# Nanobody design against a probable glycine cleavage system H protein

The target is a probable glycine cleavage system H protein from unclassified Theionarchaea.

Target sequence: MKISDFEMPEGLYYSESYAWVKREGDLVRIGVIDFAVKLAGKIEYVDLPLYGEHFEKDEIFGTVESGKWVGEMIMPVSGEIADTNTPLLKNPSLVYDDPYGEGWLIVVNPDNMDDVSLLMSNPEEIKAWLKKEIKAAEKVKK

Starting nanobody, numbered sequentially: QVQLVESGGGLVQAGGSLRLSCAASGSSLSNNPMGWYRQAPGKQRELVAAILLRIFTGYADSVKGRFTLSRDNAKNTVYLQMNSLKPEDTAVYYCNVEDTGDYWGQGTQVTVSS

Co-folded model of the target and the binder:
């Protein structure tokens, strides 16, 4: 689906910290939503965790950096890092250019997969939430 | 009503460090744009550092690499870690949040001696 000029693919789960989450078997893939990367601008640097590190929900697991802004990537569910998108270290612009595809950040083995069901997945809820976020972003000075 | 309380200011020698705190009530600092501003005597208030909505932070060129924003959502508090302080950083530092309106704290004085 598309809200204003921002894409929010169906079949994903979304956190209020601008993460998208895709279930892939017993694992989840995590990245940053289109709206957030467009707000930050082109991504110049990423700092991502290593395989085997564990994070609790709401902990910072990494950062993405543009020329003006640093984005702290917030863990949407507790779990252990199963894979990291190491190509981003040499080509961080993929986060901006393809946030739902090649711009993915991490793959996680969740402590409890049921935690994913607590994230936003209802299209009407997602639309209402993102419209509020867009309005709030209009207050941001560049 | 929204209330913001800054603390942590003081006198420090050049090269030193201070950590400012901004504690909020009546507004969620994690859900609203917020920033640190400073005003030296006879000058206009200027942006020092800002948290964009939720996860993004930015800094004025004059402080980039020396100042760091962080937050503690459980305490509804934002911190400004100020390192490698210079006399030019001397000012009253204000925290600001944009919620249903534009809210400011009372300010905390930072004085950097040479």
């Amino acid at each position: 689906m598309k809200i204003s000029d921002f894409e929010m693919p169906e079949g994903l789960y979304y956190s209020e910290s601008y993460a998208w989450v895709k279930r892939e078997g017993d694992l989840v893939r995590i990245g940053v939503i289109d709206f957030a990367v467009k707000l930050a601008g082109k991504i110049e640097y990423v700092d991502l965790p290593l395989y085997g590190e564990h994070f609790e929900k709401d902990e910072i697991f990494g950062t993405v950096e543009s020329g003006k802004w640093v984005g702290e990537m917030i863990m949407p569910v507790s779990g252990e890092i199963a894979d990291t998108n190491t190509p981003l270290l040499k080509n961080p612009s993929l986060v901006y250019d393809d946030p739902y595809g090649e711009g993915w950040l991490i793959v996680v083995n969740p402590d409890n997969m049921d935690d994913v069901s607590l994230l936003m997945s209802n299209p009407e809820e997602i639309k209402a939430w993102l419209k509020k976020e867009i309005k709030a972003a209009e207050k941001v000075k560049k | 009503q929204v209330q913001l309380v800054e603390s942590g200011g003081g006198l420090v020698q050049a090269g030193g460090s201070l950590r400012l705190s901004c504690a909020a009530s009546g507004s969620s600092l994690s859900n609203n744009p917020m920033g640190w501003y400073r005003q030296a005597p006879g000058k206009q208030r200027e942006l020092v550092a800002a948290i964009l909505l939720r996860i993004f932070t930015g800094y004025a060129d004059s402080v980039k690499g020396r100042f760091t924003l962080s937050r503690d959502n459980a305490k509804n508090t934002v911190y400004l870690q100020m390192n490698s302080l210079k006399p030019e950083d001397t000012a009253v530092y204000y925290c600001n949040v944009e919620d249903t309106g534009d809210y400011w704290g009372q300010g905390t004085q930072v004085t950097v001696s040479s």

All structures and binding effects described here are computed predictions, and none is an experimental measurement.

## CDR2 and the surface around target Tyr18 and Trp69

The first variant changes binder phenylalanine 56 to leucine, replacing a ring that lies against target Tyr18, Ala36, Ala40, Trp69 and Gly71. The substitution is expected to hurt and is set aside. No reliable binding pose emerges, perhaps because leucine cannot fill the space a broad, flat ring occupies.

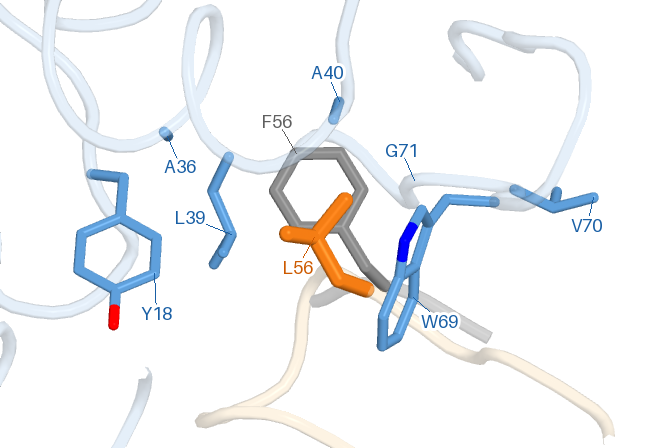
Phenylalanine 56 to leucine near target Tyr18 and Trp69, with the old side chain gray, the new one orange and target residues blue. Only one of the repeated predictions is pictured each time, with dashes for its possible hydrogen bonds; the text counts only contacts that most of the models share.

Leucine 52 to glycine removes a binder side chain that rests on target Trp69 and Val140. This is predicted to be harmless, but the parent sequence stays. Glycine only grazes those residues, so leucine's packing apparently brings little net benefit.

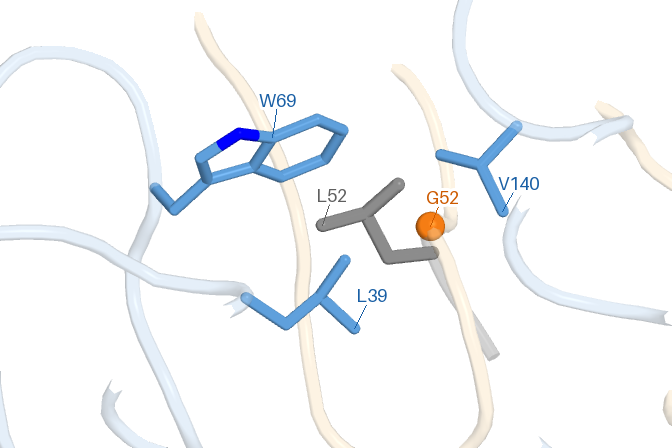
Leucine 52 to glycine beside target Trp69 and Val140.

Binder isoleucine 55 contacts target Ser17 and Tyr18 and shares a backbone hydrogen bond with Glu72. Changing it to asparagine is expected to make little difference and is not adopted. Asparagine keeps those contacts, reaches Ile74 and adds hydrogen bonds to the backbones of Ser17 and Glu72, which may just repay the cost of burying a polar group.

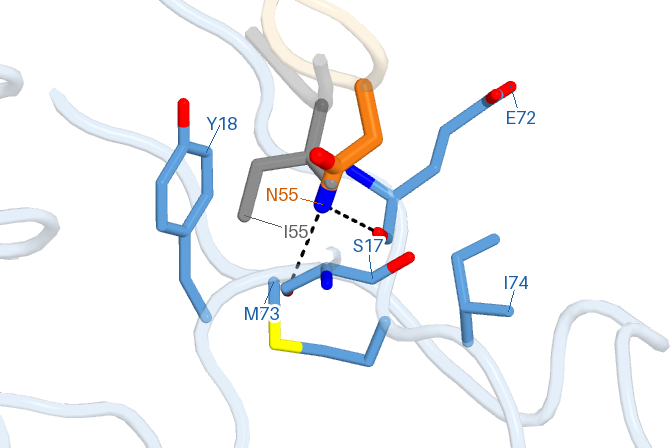
Isoleucine 55 to asparagine among target Ser17, Tyr18, Glu72 and Ile74.

Arginine 54 to methionine replaces a binder residue that leans on target Tyr18 and forms a salt bridge with Glu133. The variant is predicted to be harmful and is dropped. Its placement becomes uncertain, plausibly because methionine offers length without charge.

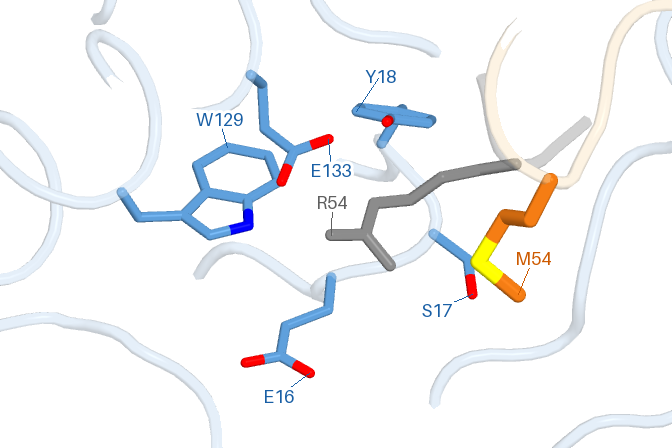
Arginine 54 to methionine near target Tyr18 and Glu133.

Arginine 54 to valine puts a short, branched side chain at the same site between target Tyr18 and Glu133. This too is expected to hurt, so arginine stays. The model finds no dependable pose, again consistent with a need for the salt bridge.

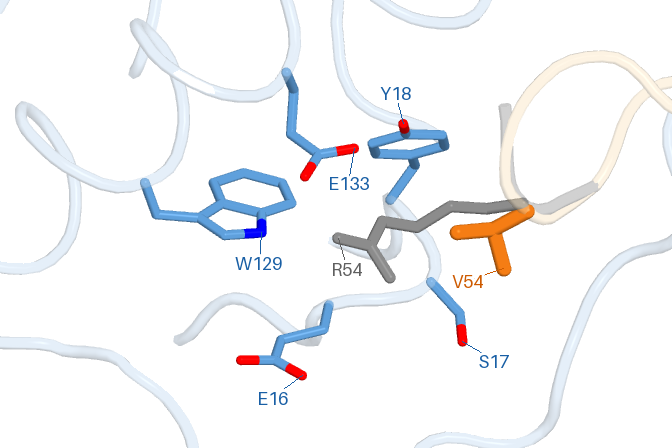
Arginine 54 to valine near target Tyr18 and Glu133.

Leucine 52 to valine shortens the binder side chain lying on target Trp69 and Val140. The substitution is predicted to be helpful, and this variant becomes the parent sequence. Valine keeps both contacts, while binder Arg54 no longer packs against target Tyr18. The contacts alone do not explain the gain, though valine may fit with less crowding.

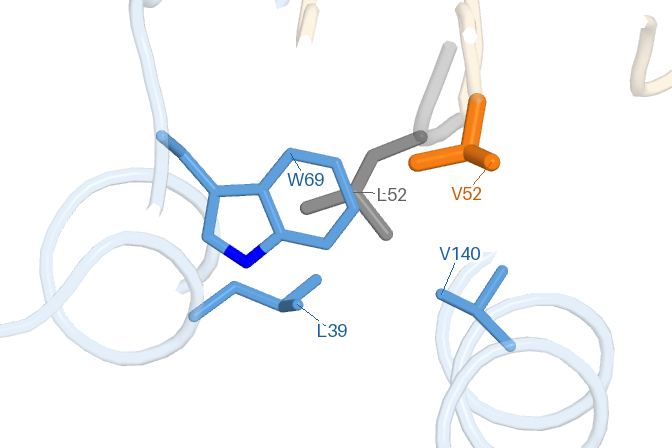
Leucine 52 to valine beside target Trp69 and Val140.

In the new parent sequence, binder arginine 54 hydrogen-bonds to target Tyr18 and the Glu16 backbone while still pairing with Glu133. Arginine 54 to tryptophan is expected to hurt badly and is rejected. The complex has no credible arrangement, suggesting that aromatic bulk cannot replace this charged network.

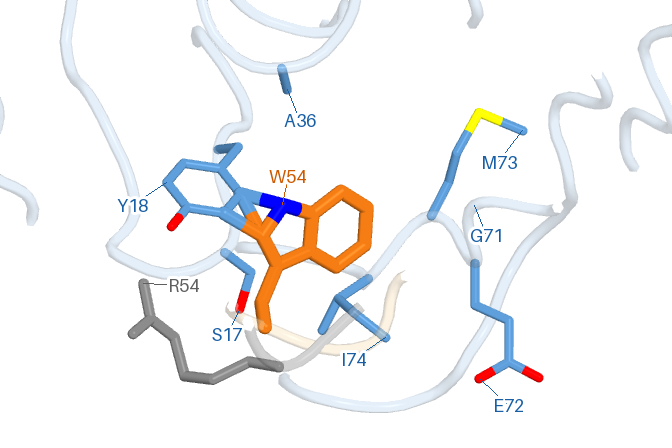
Arginine 54 to tryptophan, with target Ser17, Tyr18 and Glu72.

Phenylalanine 56 to asparagine exchanges the binder ring touching target Ala36, Ala40, Trp69 and Gly71 for a small amide. It is predicted to be very harmful and is discarded. No pose is well supported. Asparagine gives up both size and hydrophobicity, which this largely nonpolar site seems to require.

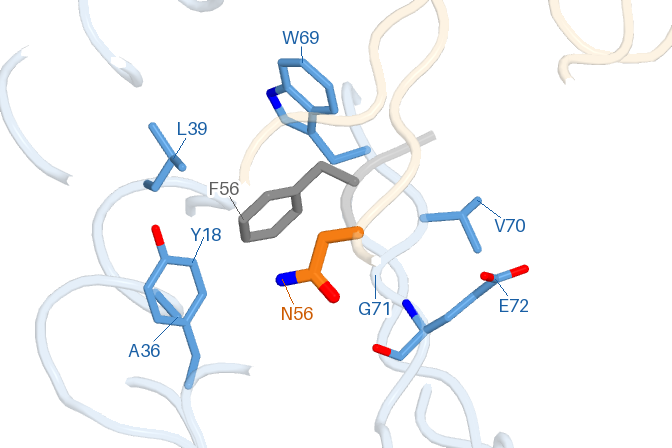
Phenylalanine 56 to asparagine near target Ala36, Trp69 and Gly71.

## The target's strand at Val70 and helix at Ala136

Binder threonine 57 meets the target through a backbone hydrogen bond with Val70. Threonine 57 to aspartate is expected to hurt severely, so the parent sequence stands. The nanobody cannot be placed reliably. Aspartate may be repelled by nearby target Glu72, and it is also generally poor at supporting strand conformations.

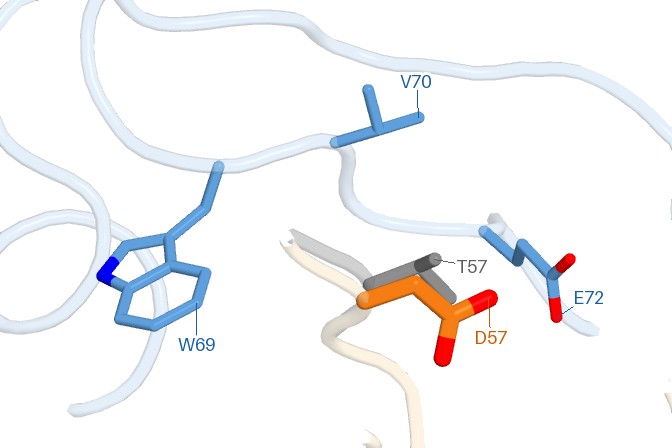
Threonine 57 to aspartate beside target Val70 and Glu72.

Leucine 53 to threonine alters a binder residue nestled among target Tyr18, Leu39, Ala136 and Ala137. The change is predicted to be strongly harmful and is not kept. No convincing pose remains, probably because threonine is too short and polar for this hydrophobic pocket.

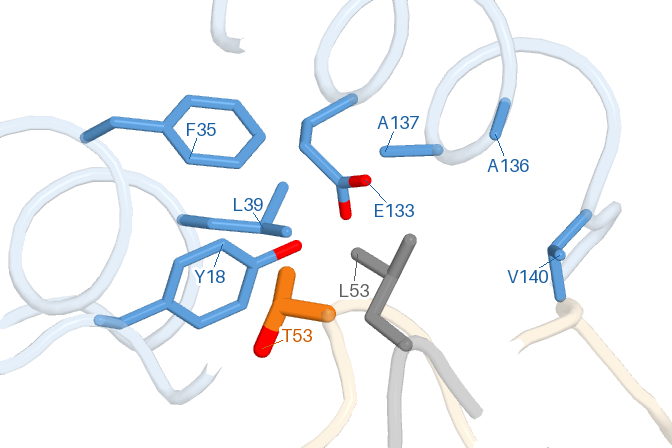
Leucine 53 to threonine among target Tyr18, Leu39, Ala136 and Ala137.

Threonine 57 to phenylalanine returns to the binder position whose backbone pairs with target Val70. It is expected to help and is carried forward. The hydrogen bond persists, and the ring lies against target Glu72. Binder Phe56 also reaches target Leu39, and framework Arg71 forms a salt bridge with target Glu72. The added packing and charge pairing probably both contribute.

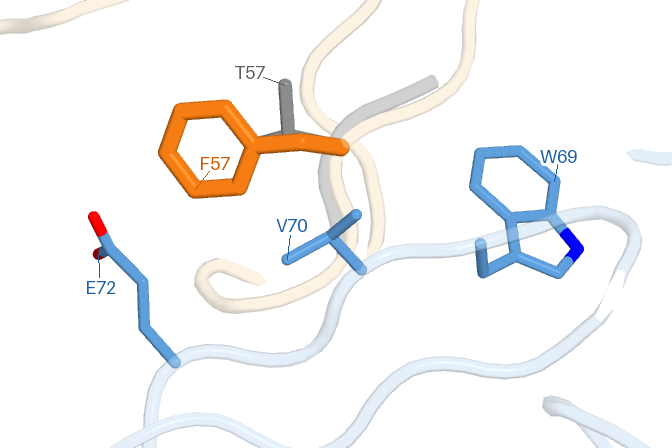
Threonine 57 to phenylalanine beside target Val70 and Glu72.

Valine 52 to methionine lengthens the binder side chain facing target Trp69 and Val140. This is predicted to be harmful, and valine is retained. Methionine additionally touches target Leu39, and binder Pro33 reaches target Val140. However, binder Leu53 loses target Ala136, Phe56 loses Leu39, and the Arg71 salt bridge disappears. The extra length seems to displace its neighbors.

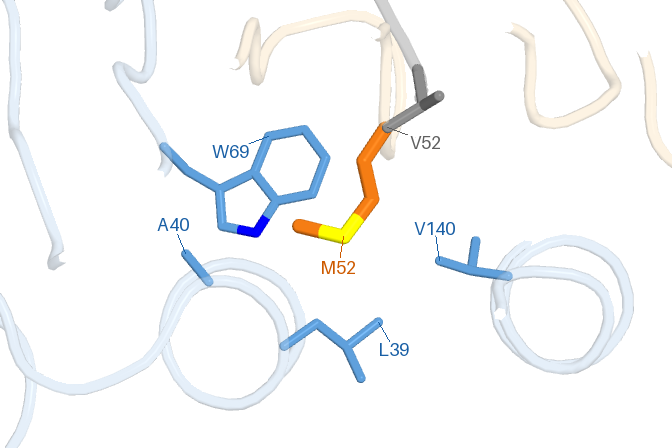
Valine 52 to methionine near target Leu39, Trp69 and Val140.

Binder isoleucine 55 now rests on target Tyr18 and keeps its backbone bond to Glu72. Isoleucine 55 to methionine is expected to hurt greatly and is set aside. Without a trustworthy pose the cause is unclear, but the earlier tolerance of asparagine points to length as a likelier problem than polarity.

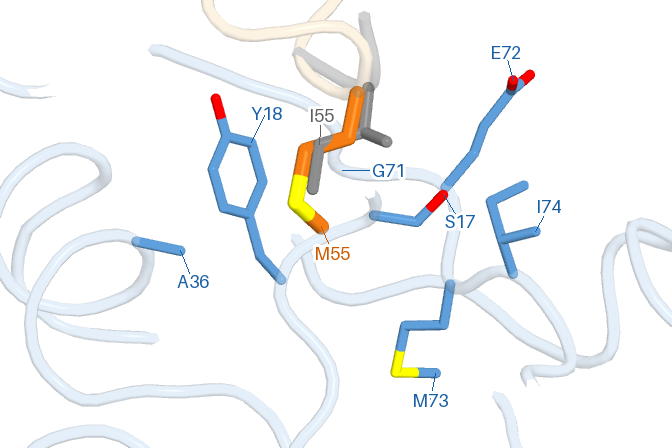
Isoleucine 55 to methionine near target Tyr18 and Glu72.

Leucine 53 to methionine changes the binder residue now surrounded by target Tyr18, Phe35, Leu39, Ala136 and Ala137. The substitution is predicted to be helpful and joins the parent sequence. Methionine keeps all those contacts and extends to Glu133 and Val140. Its flexible, unbranched chain probably fills the pocket more completely.

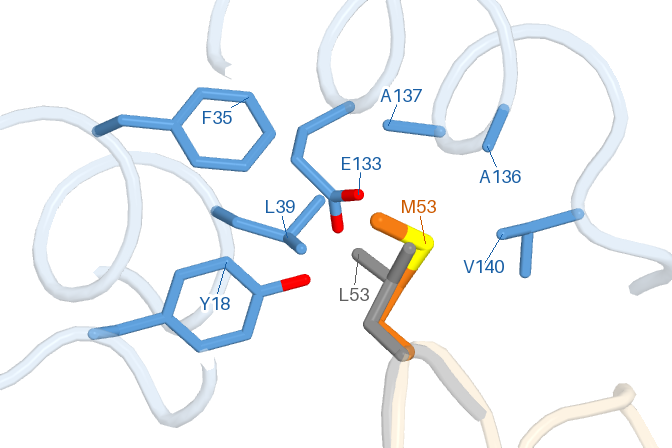
Leucine 53 to methionine among target Tyr18, Phe35, Leu39, Glu133 and Val140.

## The face of target Trp69

Valine 52 to glycine strips away the binder side chain contacting target Trp69 and Val140. It is expected to hurt considerably, and valine stays. Glycine scarcely reaches either residue. Binder Pro33 gains contacts with target Lys139 and Val140, but Met53 loses target Phe35, and Arg54 trades its hydrogen bonds to target Glu16 and Tyr18 for packing on Tyr18. Glycine could replace leucine in the starting sequence, so valine may support a loop arrangement that leucine did not.

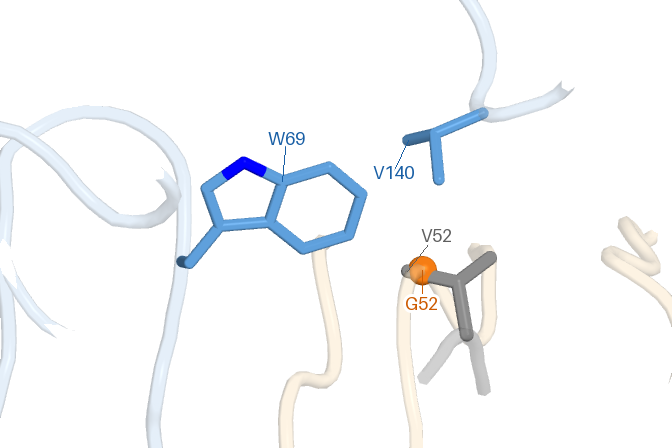
Valine 52 to glycine beside target Trp69 and Val140.

Alanine 50 to glutamine enlarges a binder residue with no consistent target contact. This is expected to help and is kept. Glutamine lies against target Trp69, so its greater reach probably extends the interface across that ring.

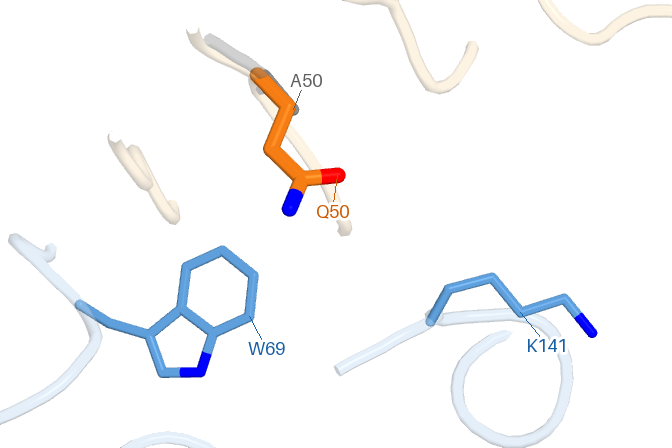
Alanine 50 to glutamine near target Trp69 and Lys141.

## The assembled interface

The best design combines alanine 50 to glutamine, leucine 52 to valine, leucine 53 to methionine and threonine 57 to phenylalanine. It is predicted to bind far better than the starting nanobody, with a confidently modelled interface.

Final sequence: QVQLVESGGGLVQAGGSLRLSCAASGSSLSNNPMGWYRQAPGKQRELVAQIVMRIFFGYADSVKGRFTLSRDNAKNTVYLQMNSLKPEDTAVYYCNVEDTGDYWGQGTQVTVSS

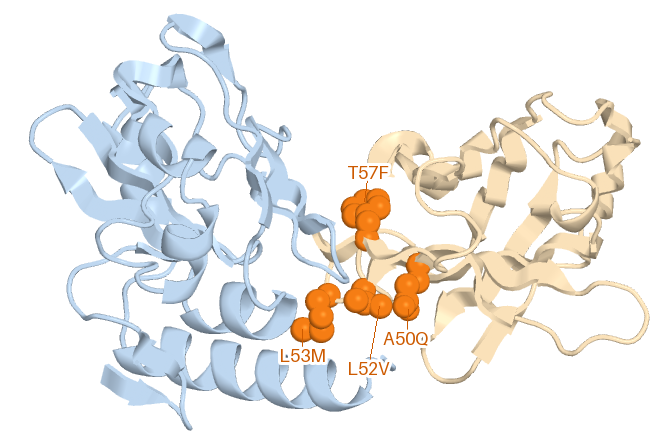
The final complex, with the target pale blue, the binder pale orange and side chains that differ from the start as orange spheres.

The predictions favor an interface carried by CDR2. Binder position 53 suits a long, flexible hydrophobic side chain between target Tyr18, Leu39 and the Ala136 helix. Position 56 favors an aromatic ring against target Ala36, Ala40 and Trp69. Arginine is preferred at 54, where it engages target Glu133, Tyr18 and the Glu16 backbone.

Binder positions 55 and 57 pair backbones with target Glu72 and Val70, with isoleucine or asparagine acceptable at 55 and phenylalanine preferred at 57. Compact valine at 52 and longer glutamine at 50 cover target Trp69. From the framework, Arg71 pairs with target Glu72 and Lys64 bonds to the target Gly67 backbone.

The predictions argue against losing the charge at 54, shrinking 53 or 56, placing an acid at 57, putting methionine at 52 or 55, and exchanging valine for glycine at 52.